Target: TonB C-terminal domain-containing protein, from Chitinophagaceae: MKTILIAAFNLLALTSAQAQDKVQKENLVFRMVEEPPAAGFDIIQYLSKNLQYPAEALKNQVEGKIYMSFVVNEDGSLSNIEILRGKDLGNGLPEEAIRLIKSMPKWKPGKQNGVNVRVYYSLPVTFRLN
Starting binder: MSLREEIDEGLEELDKKFDEIIEDVGDEGDKEYQKDIKKQFKENVEEAAEVKDPKERKKTFKATLRSAKAQLTDGRFEGGKEIIKLMSDFLNQ

Computed backbone of the complex, before any changes:
């Protein structure tokens, strides 16, 4: 993760044409870009409406946050969906967080020098019983 | 004082102010996430400082801020607004 971020950061110093060529050849994922990706919808409202509280978590009264990481691709699709923190909550919460991210509509891709690029994004998924 | 020395001195002060804000965050997961943002921001500023063209250097700093701001805002992390202001003030010096 850190190595990829450093490489993506150095690409920001390149000219537009050089940055496009390097991204295509190396399949790099940026952490920072001139225009960051965006959901294009209200994320908190989406999660609130689409969250399906796992039965095991309800039974055990488990609450908490699952911190998600994923890549917003050039076409707005999401990939490389991973859990950064909160997997130990168990009770189906990590699986539901993954399902929620996978269920999202396409995002607006990030742009670097006018070109859509792949960008890391992190997002908490909050599970509350109230 | 060289640009690099000014940036290094500023980053040391920034680190202290970041830690003050993060320490007041009650949610442990949010605290850890903000520590990750701090680390990434500092690394990116250090790399941007090596860019000799002032226009490209400023562009790189702004990209760092925009990316951090988007994630902190969308998640509504405790202390996120304060962190965003701190980063913005640092970049405007």

Every structure and every effect on binding described here is computed by structure-based prediction; none is measured.

## Step 1: Thr60 and Ala70

What happens with T60D/A70S, two mutations in the binder's third helix? In the starting design, Thr60 makes only slight contact with the target's Leu12. Ala70 rests against the target's Pro36, and its backbone hydrogen-bonds to Tyr121.

Result: The modelled interface holds about level, and the starting design remains the incumbent. Neither new side chain is placed reliably, so the contacts offer no explanation.

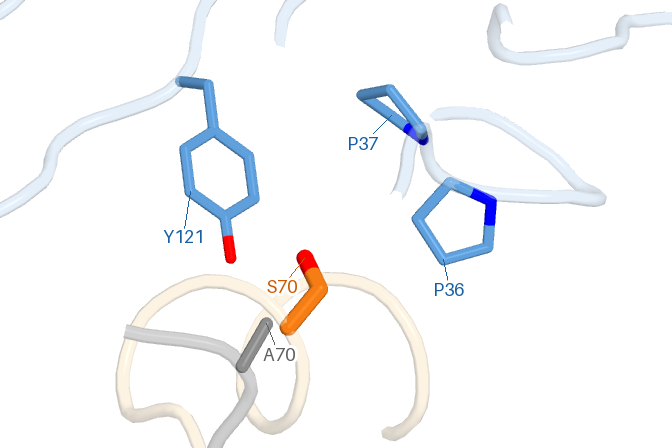
A70S in close-up with target residues Pro36, Pro37 and Tyr121; the old side chain is gray, the new one orange and the target's residues blue. The close-ups each come from a single predicted structure, whose polar contacts are dashed; the text counts only contacts that most of the models share.

## Step 2: Phe77

Phe77 lies in the loop after the third helix, against the target's Tyr67 and Pro124. Does F77N, which swaps a large aromatic ring for a small polar group, matter?

Result: Hardly. The modelled interface is essentially unchanged, and the incumbent stays. Asn77 only grazes Lys65 and Pro124, and the binder's Ser67 loses its packing on Met32. The aromatic ring is probably not essential here.

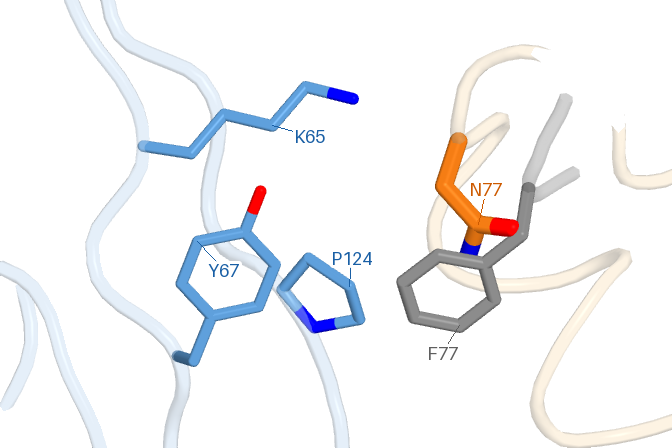
F77N in close-up with target residues Lys65, Tyr67 and Pro124.

## Step 3: Asp27 and Glu32

How does the interface respond to D27Q/E32D? Asp27, in the loop before the second helix, hydrogen-bonds to the target's Tyr67. Glu32, within that helix, packs against Arg85. The first mutation removes a negative charge; the second keeps the charge on a shorter side chain.

Result: The modelled interface deteriorates, and the incumbent is kept. The model gives no dependable position for either new residue. Losing the charge at 27 or the reach at 32 may be to blame, but the pair cannot be separated.

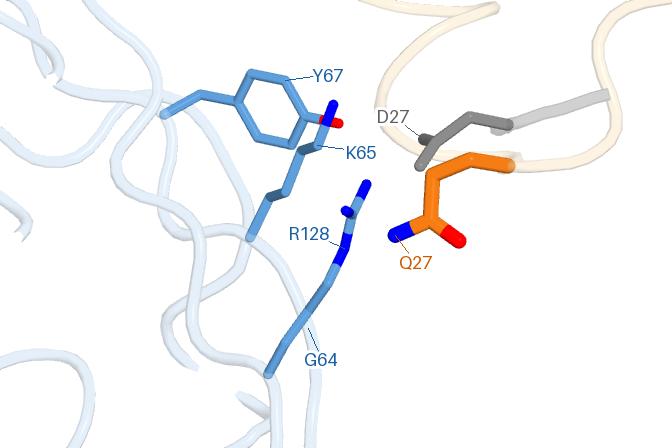
D27Q in close-up with target residues Gly64, Lys65, Tyr67 and Arg128.

## Step 4: Gln71 and Phe77

Gln71, on the third helix, packs on the target's Tyr121 and hydrogen-bonds to both the backbone and the side chain of Ser122. Phe77 still covers Tyr67 and Pro124. What does Q71M/F77L do, making one site nonpolar and the other smaller?

Result: The modelled interface improves greatly, and this double mutant becomes the incumbent. Met71 keeps the packing on Tyr121 but gives up the hydrogen bonds to Ser122, while Leu77 lightly touches Lys65 and Pro124. A nonpolar side chain may suit Tyr121 better, though the gain belongs to the pair.

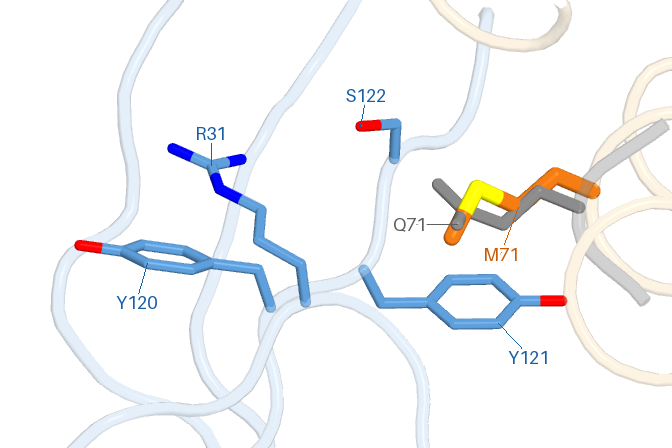
Q71M in close-up with target residues Arg31, Tyr120, Tyr121 and Ser122.

## Step 5: Arg66

Can an aromatic residue stand in for Arg66? This third-helix side chain hydrogen-bonds to the backbone of the target's Glu34 and packs on Pro36. The mutation is R66Y.

Result: The modelled interface deteriorates sharply, and the incumbent stands. Tyr66 has no trustworthy placement. Tyrosine lacks arginine's positive charge and is probably a poor replacement beside Glu34.

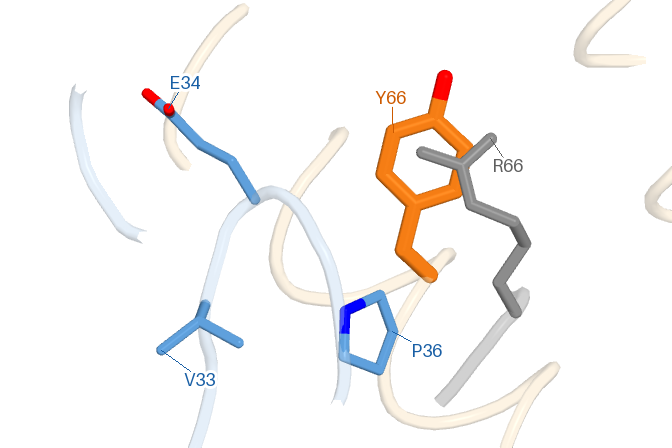
R66Y in close-up with target residues Val33, Glu34 and Pro36.

## Step 6: Gln40

Gln40, on the second helix, lies against the target's Arg31 and Met32. What if Q40M makes this side chain nonpolar?

Result: The modelled interface stays much as it was, so the incumbent does too. Met40 packs on the same two residues. Elsewhere, Tyr33 gains a hydrogen bond to Ser122, Ala63 packs on Val33 and Ala70 packs on Pro36, without a net benefit. The site probably accepts either polarity because the two side chains are similar in size.

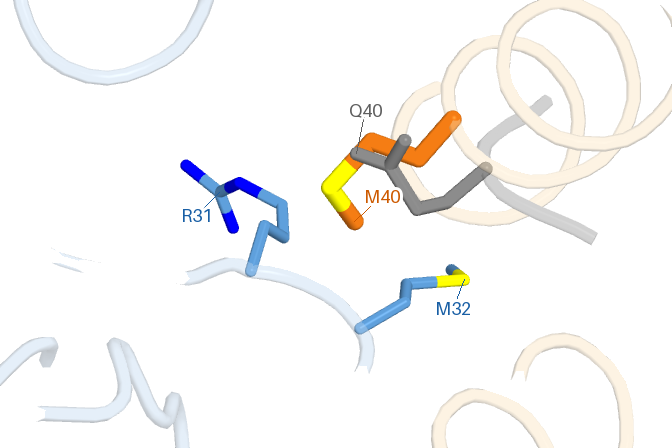
Q40M in close-up with target residues Arg31 and Met32.

## Step 7: Asp30 and Tyr33

Asp30, on the second helix, packs on the target's Lys65 and Tyr67, forms a salt bridge with Lys65, and hydrogen-bonds to Tyr67 through both backbone and side chain. Nearby, Tyr33 packs on Tyr67, Ser122 and Pro124 and hydrogen-bonds to the backbone of Ser122. What follows from D30F/Y33H?

Result: A large loss: the modelled interface deteriorates, and the incumbent remains. Neither replacement is positioned with confidence. Phenylalanine cannot pair its charge with Lys65, having none, which likely contributes; the share due to Y33H is unknown.

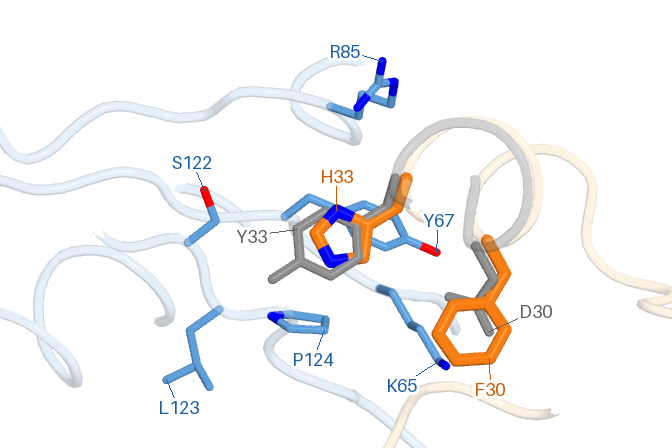
Y33H and D30F, with the variant laid onto the earlier design's pose, beside target residues Lys65, Tyr67, Arg85, Ser122, Leu123 and Pro124.

## Step 8: Asp74

Near the end of the third helix, Asp74 packs on the target's Ile43 and hydrogen-bonds to Tyr121. Is D74L, a change from charged to greasy, a good trade?

Result: No; the modelled interface deteriorates, and the incumbent holds its place. Leu74 packs on Ile43, Tyr121 and Leu123, but the hydrogen bond from residue 74 is gone, as is the one from Ala70's backbone to Tyr121. The added nonpolar contact apparently does not repay the lost polar ones.

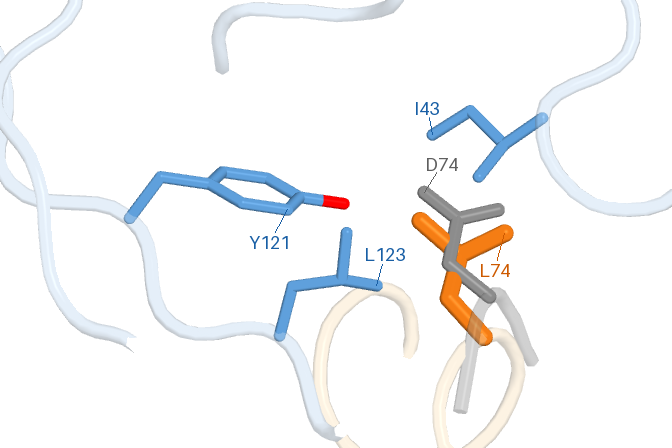
D74L in close-up with target residues Ile43, Tyr121 and Leu123.

## Step 9: Glu32 and Leu77

What is the effect of E32M/L77R? Glu32 packs on the target's Arg85, while Leu77 lightly touches Lys65 and Pro124. One mutation removes a negative charge and the other adds a positive one.

Result: The modelled interface becomes far worse, and the incumbent is unchanged. Neither new side chain settles into a reliable position. Both charge changes look unfavorable, since Arg85 and Lys65 are themselves positive, but their effects cannot be told apart.

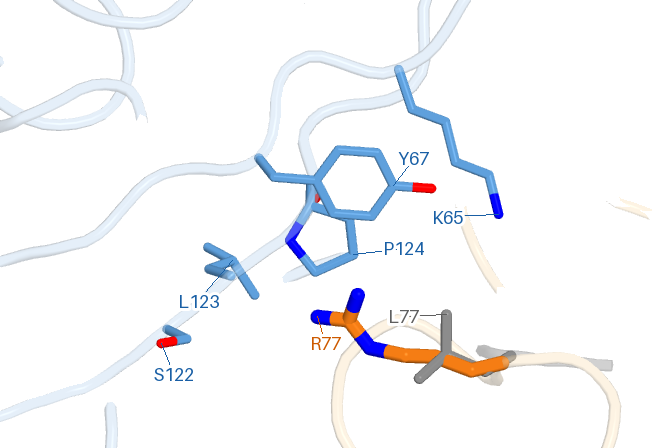
L77R in close-up with target residues Lys65, Tyr67, Ser122, Leu123 and Pro124.

## Step 10: Asp27 and Leu77

Suppose Phe returns at 77 while Asp27 becomes shorter and uncharged: D27S/L77F. Before the change, Asp27 hydrogen-bonds to the target's Tyr67, and Leu77 has slight contact with Lys65 and Pro124. Where does this lead?

Result: The modelled interface deteriorates, leaving the incumbent in place. Phe77 packs on Tyr67 and Pro124, yet Ser27 only brushes Tyr67. The weaker contact at 27 may outweigh the added aromatic packing.

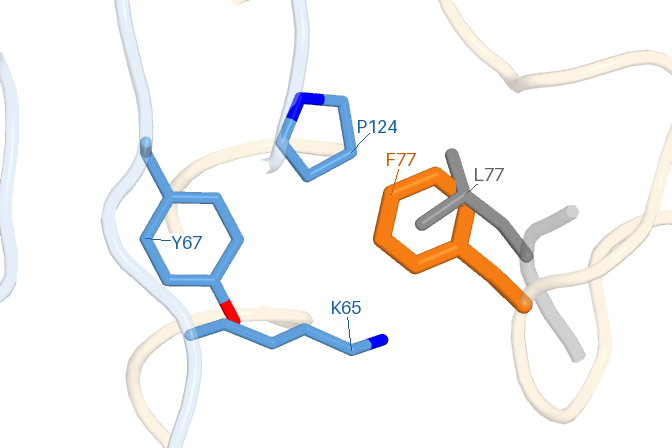
L77F in close-up with target residues Lys65, Tyr67 and Pro124.

## Step 11: Asp27 and Asp30

Does a longer acid work as well as a shorter one? D27E/D30E keeps both negative charges. Asp27 hydrogen-bonds to the target's Tyr67; Asp30 packs on Lys65 and Tyr67, with a salt bridge to the former and backbone and side-chain hydrogen bonds to the latter.

Result: The modelled interface deteriorates, and the incumbent stays. Glu30 keeps the salt bridge and hydrogen bonds, but Glu27 makes only light contact with Lys65 and Tyr67. Arg76 gains contact with Tyr121, while Met71's packing and Ala70's backbone hydrogen bond there disappear. The extra length probably disturbs the fit.

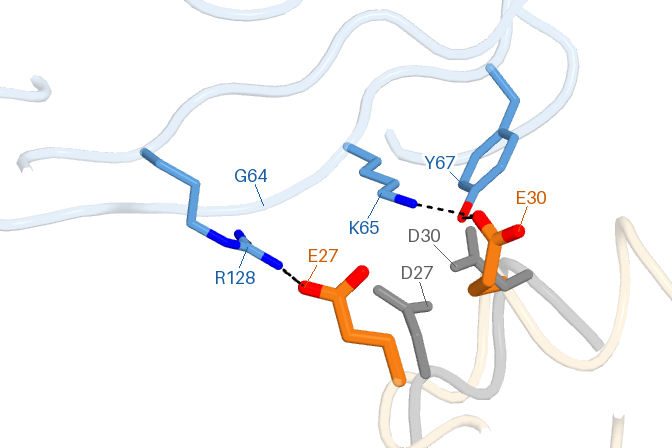
D30E and D27E in close-up with target residues Gly64, Lys65, Tyr67 and Arg128.

## Step 12: Asp27 and Asp36

What does D27E/D36Y change? Asp27 has its hydrogen bond to the target's Tyr67, and Asp36, on the second helix, forms a salt bridge with Arg85.

Result: The modelled interface deteriorates, so the incumbent is retained. The binder shifts on the target: Glu27 has no steady contact, Tyr36 packs on Leu84, and Ala70, Met71 and Asp74 all lose contacts. New ones formed by Tyr33, Gln40 and Phe41 do not make up for this. Tyrosine's lack of charge beside Arg85 is a plausible contributor.

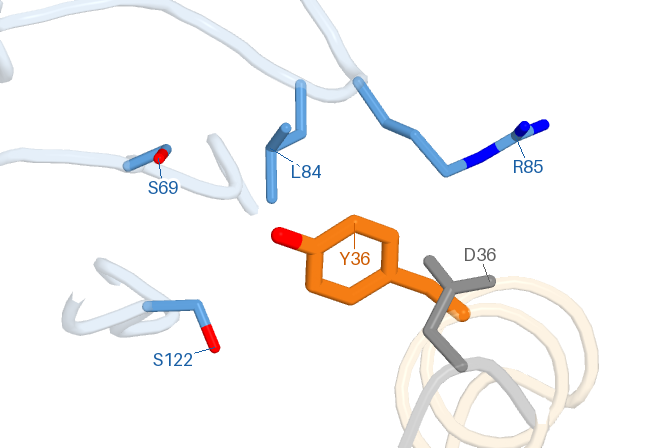
D36Y in close-up with target residues Ser69, Leu84, Arg85 and Ser122.

## Step 13: Lys59

Lys59, on the third helix, only just reaches the target's Glu34 in the incumbent. How does K59H fare?

Result: Much worse; the modelled interface deteriorates, and the incumbent is untouched. Oddly, His59 packs on Glu34 and hydrogen-bonds to it, so the local contacts do not explain the drop. Farther away, Asp27 loses its hydrogen bond to Tyr67 and Ala70 its backbone bond to Tyr121, which may be part of the cost.

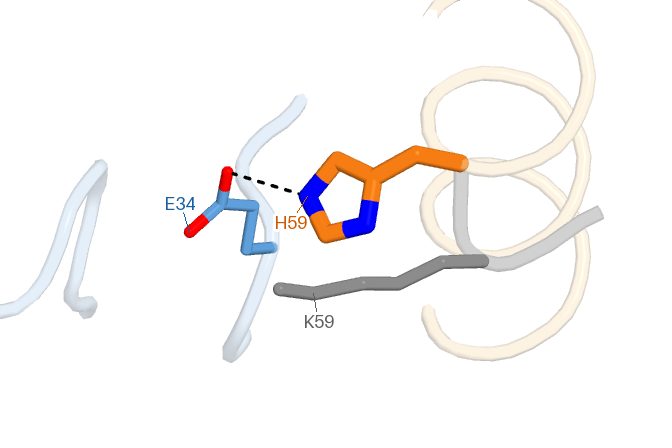
K59H in close-up with target residue Glu34.

## Step 14: Asp30

What does D30E do alone? Asp30 still packs on the target's Lys65 and Tyr67, with its salt bridge to Lys65 and its backbone and side-chain hydrogen bonds to Tyr67.

Result: The modelled interface deteriorates by a wide margin, and the incumbent remains. Glu30 has no dependable placement. Because the charge is the same, the larger size is the likelier problem.

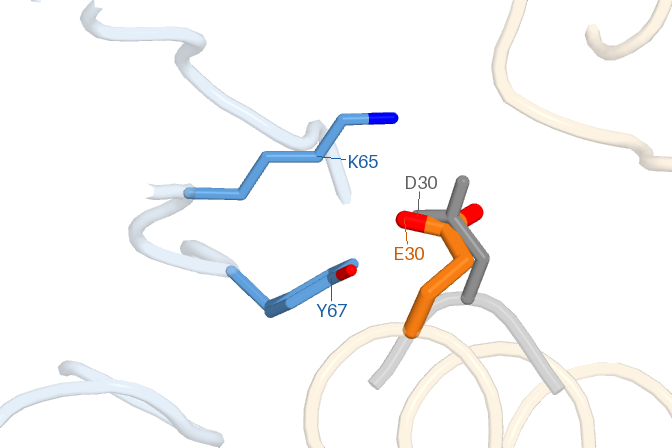
D30E, with the variant laid onto the earlier design's pose, beside target residues Lys65 and Tyr67.

## Step 15: Gly75

Gly75, at the end of the third helix, has no side chain and barely meets the target's Pro124. Does the small addition in G75S count for anything?

Result: It counts for a great deal: the modelled interface improves strongly, and G75S joins the incumbent. Ser75 packs on Pro124. Tyr33 also gains a hydrogen bond to Ser122, Ala70 packs on Pro36 and Met71 reaches Ser122. A small side chain probably fills space here without crowding.

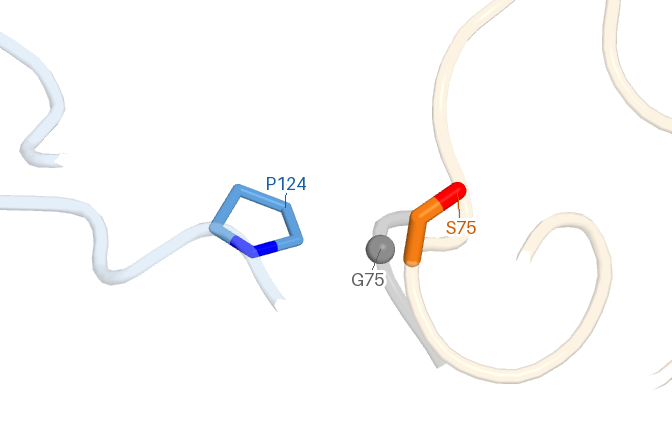
G75S in close-up with target residue Pro124.

## Step 16: Glu32 and Ser67

Glu32 packs on the target's Arg85 and forms a salt bridge with it. Ser67, on the third helix, packs on Met32 and hydrogen-bonds to the backbone of Val33. What becomes of these contacts with E32S/S67A?

Result: The modelled interface deteriorates, and the incumbent stands. Ser32 still packs on Arg85 but without the salt bridge, and Ala67 only skims Arg31 and Met32. Lost charge and lost hydrogen bonding both fit the decline, in unknown proportion.

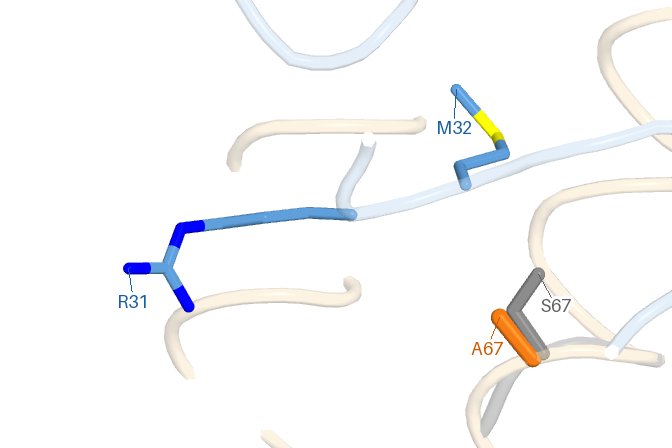
S67A, with the old binder laid onto the new pose, beside target residues Arg31 and Met32.

## The final design

The best design overall is the start plus Q71M/F77L and G75S, and its modelled interface is far better than the starting one.

Final binder: MSLREEIDEGLEELDKKFDEIIEDVGDEGDKEYQKDIKKQFKENVEEAAEVKDPKERKKTFKATLRSAKAMLTDSRLEGGKEIIKLMSDFLNQ

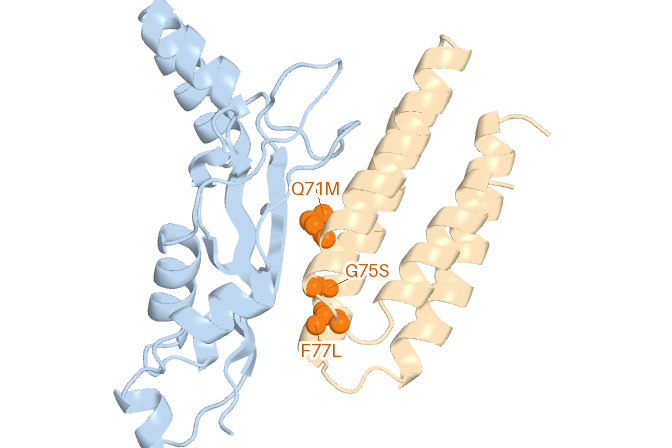
The whole final complex, with the target pale blue, the binder pale orange and the side chains that differ from the start as orange spheres.

## What does this target want from a binder?

The predictions favor short acids facing Lys65 and Tyr67. At Asp30, even Glu alone is costly. At Asp27, Gln, Ser and Glu all accompany losses, though always with a second mutation. Arg85 appears to want negative partners at Glu32 and Asp36, again judged only from pairs.

On the third helix, Arg66 and Lys59 are best kept, since Tyr and His respectively fail there as single mutations. Asp74 is worth keeping for its hydrogen bond to Tyr121. Tyr33 and Ser67 make useful-looking contacts with Ser122 and Val33, but no single mutation tests them.

Near Tyr121 and Pro124, the predictions favor Met71 together with Leu77, and a small Ser at 75, the one gain traced to a single mutation. Position 77 needs no aromatic ring, and Gln40 can also be Met. Best avoided are added positive charge near Lys65, lost negative charge near Arg85, and longer acids at 27 and 30.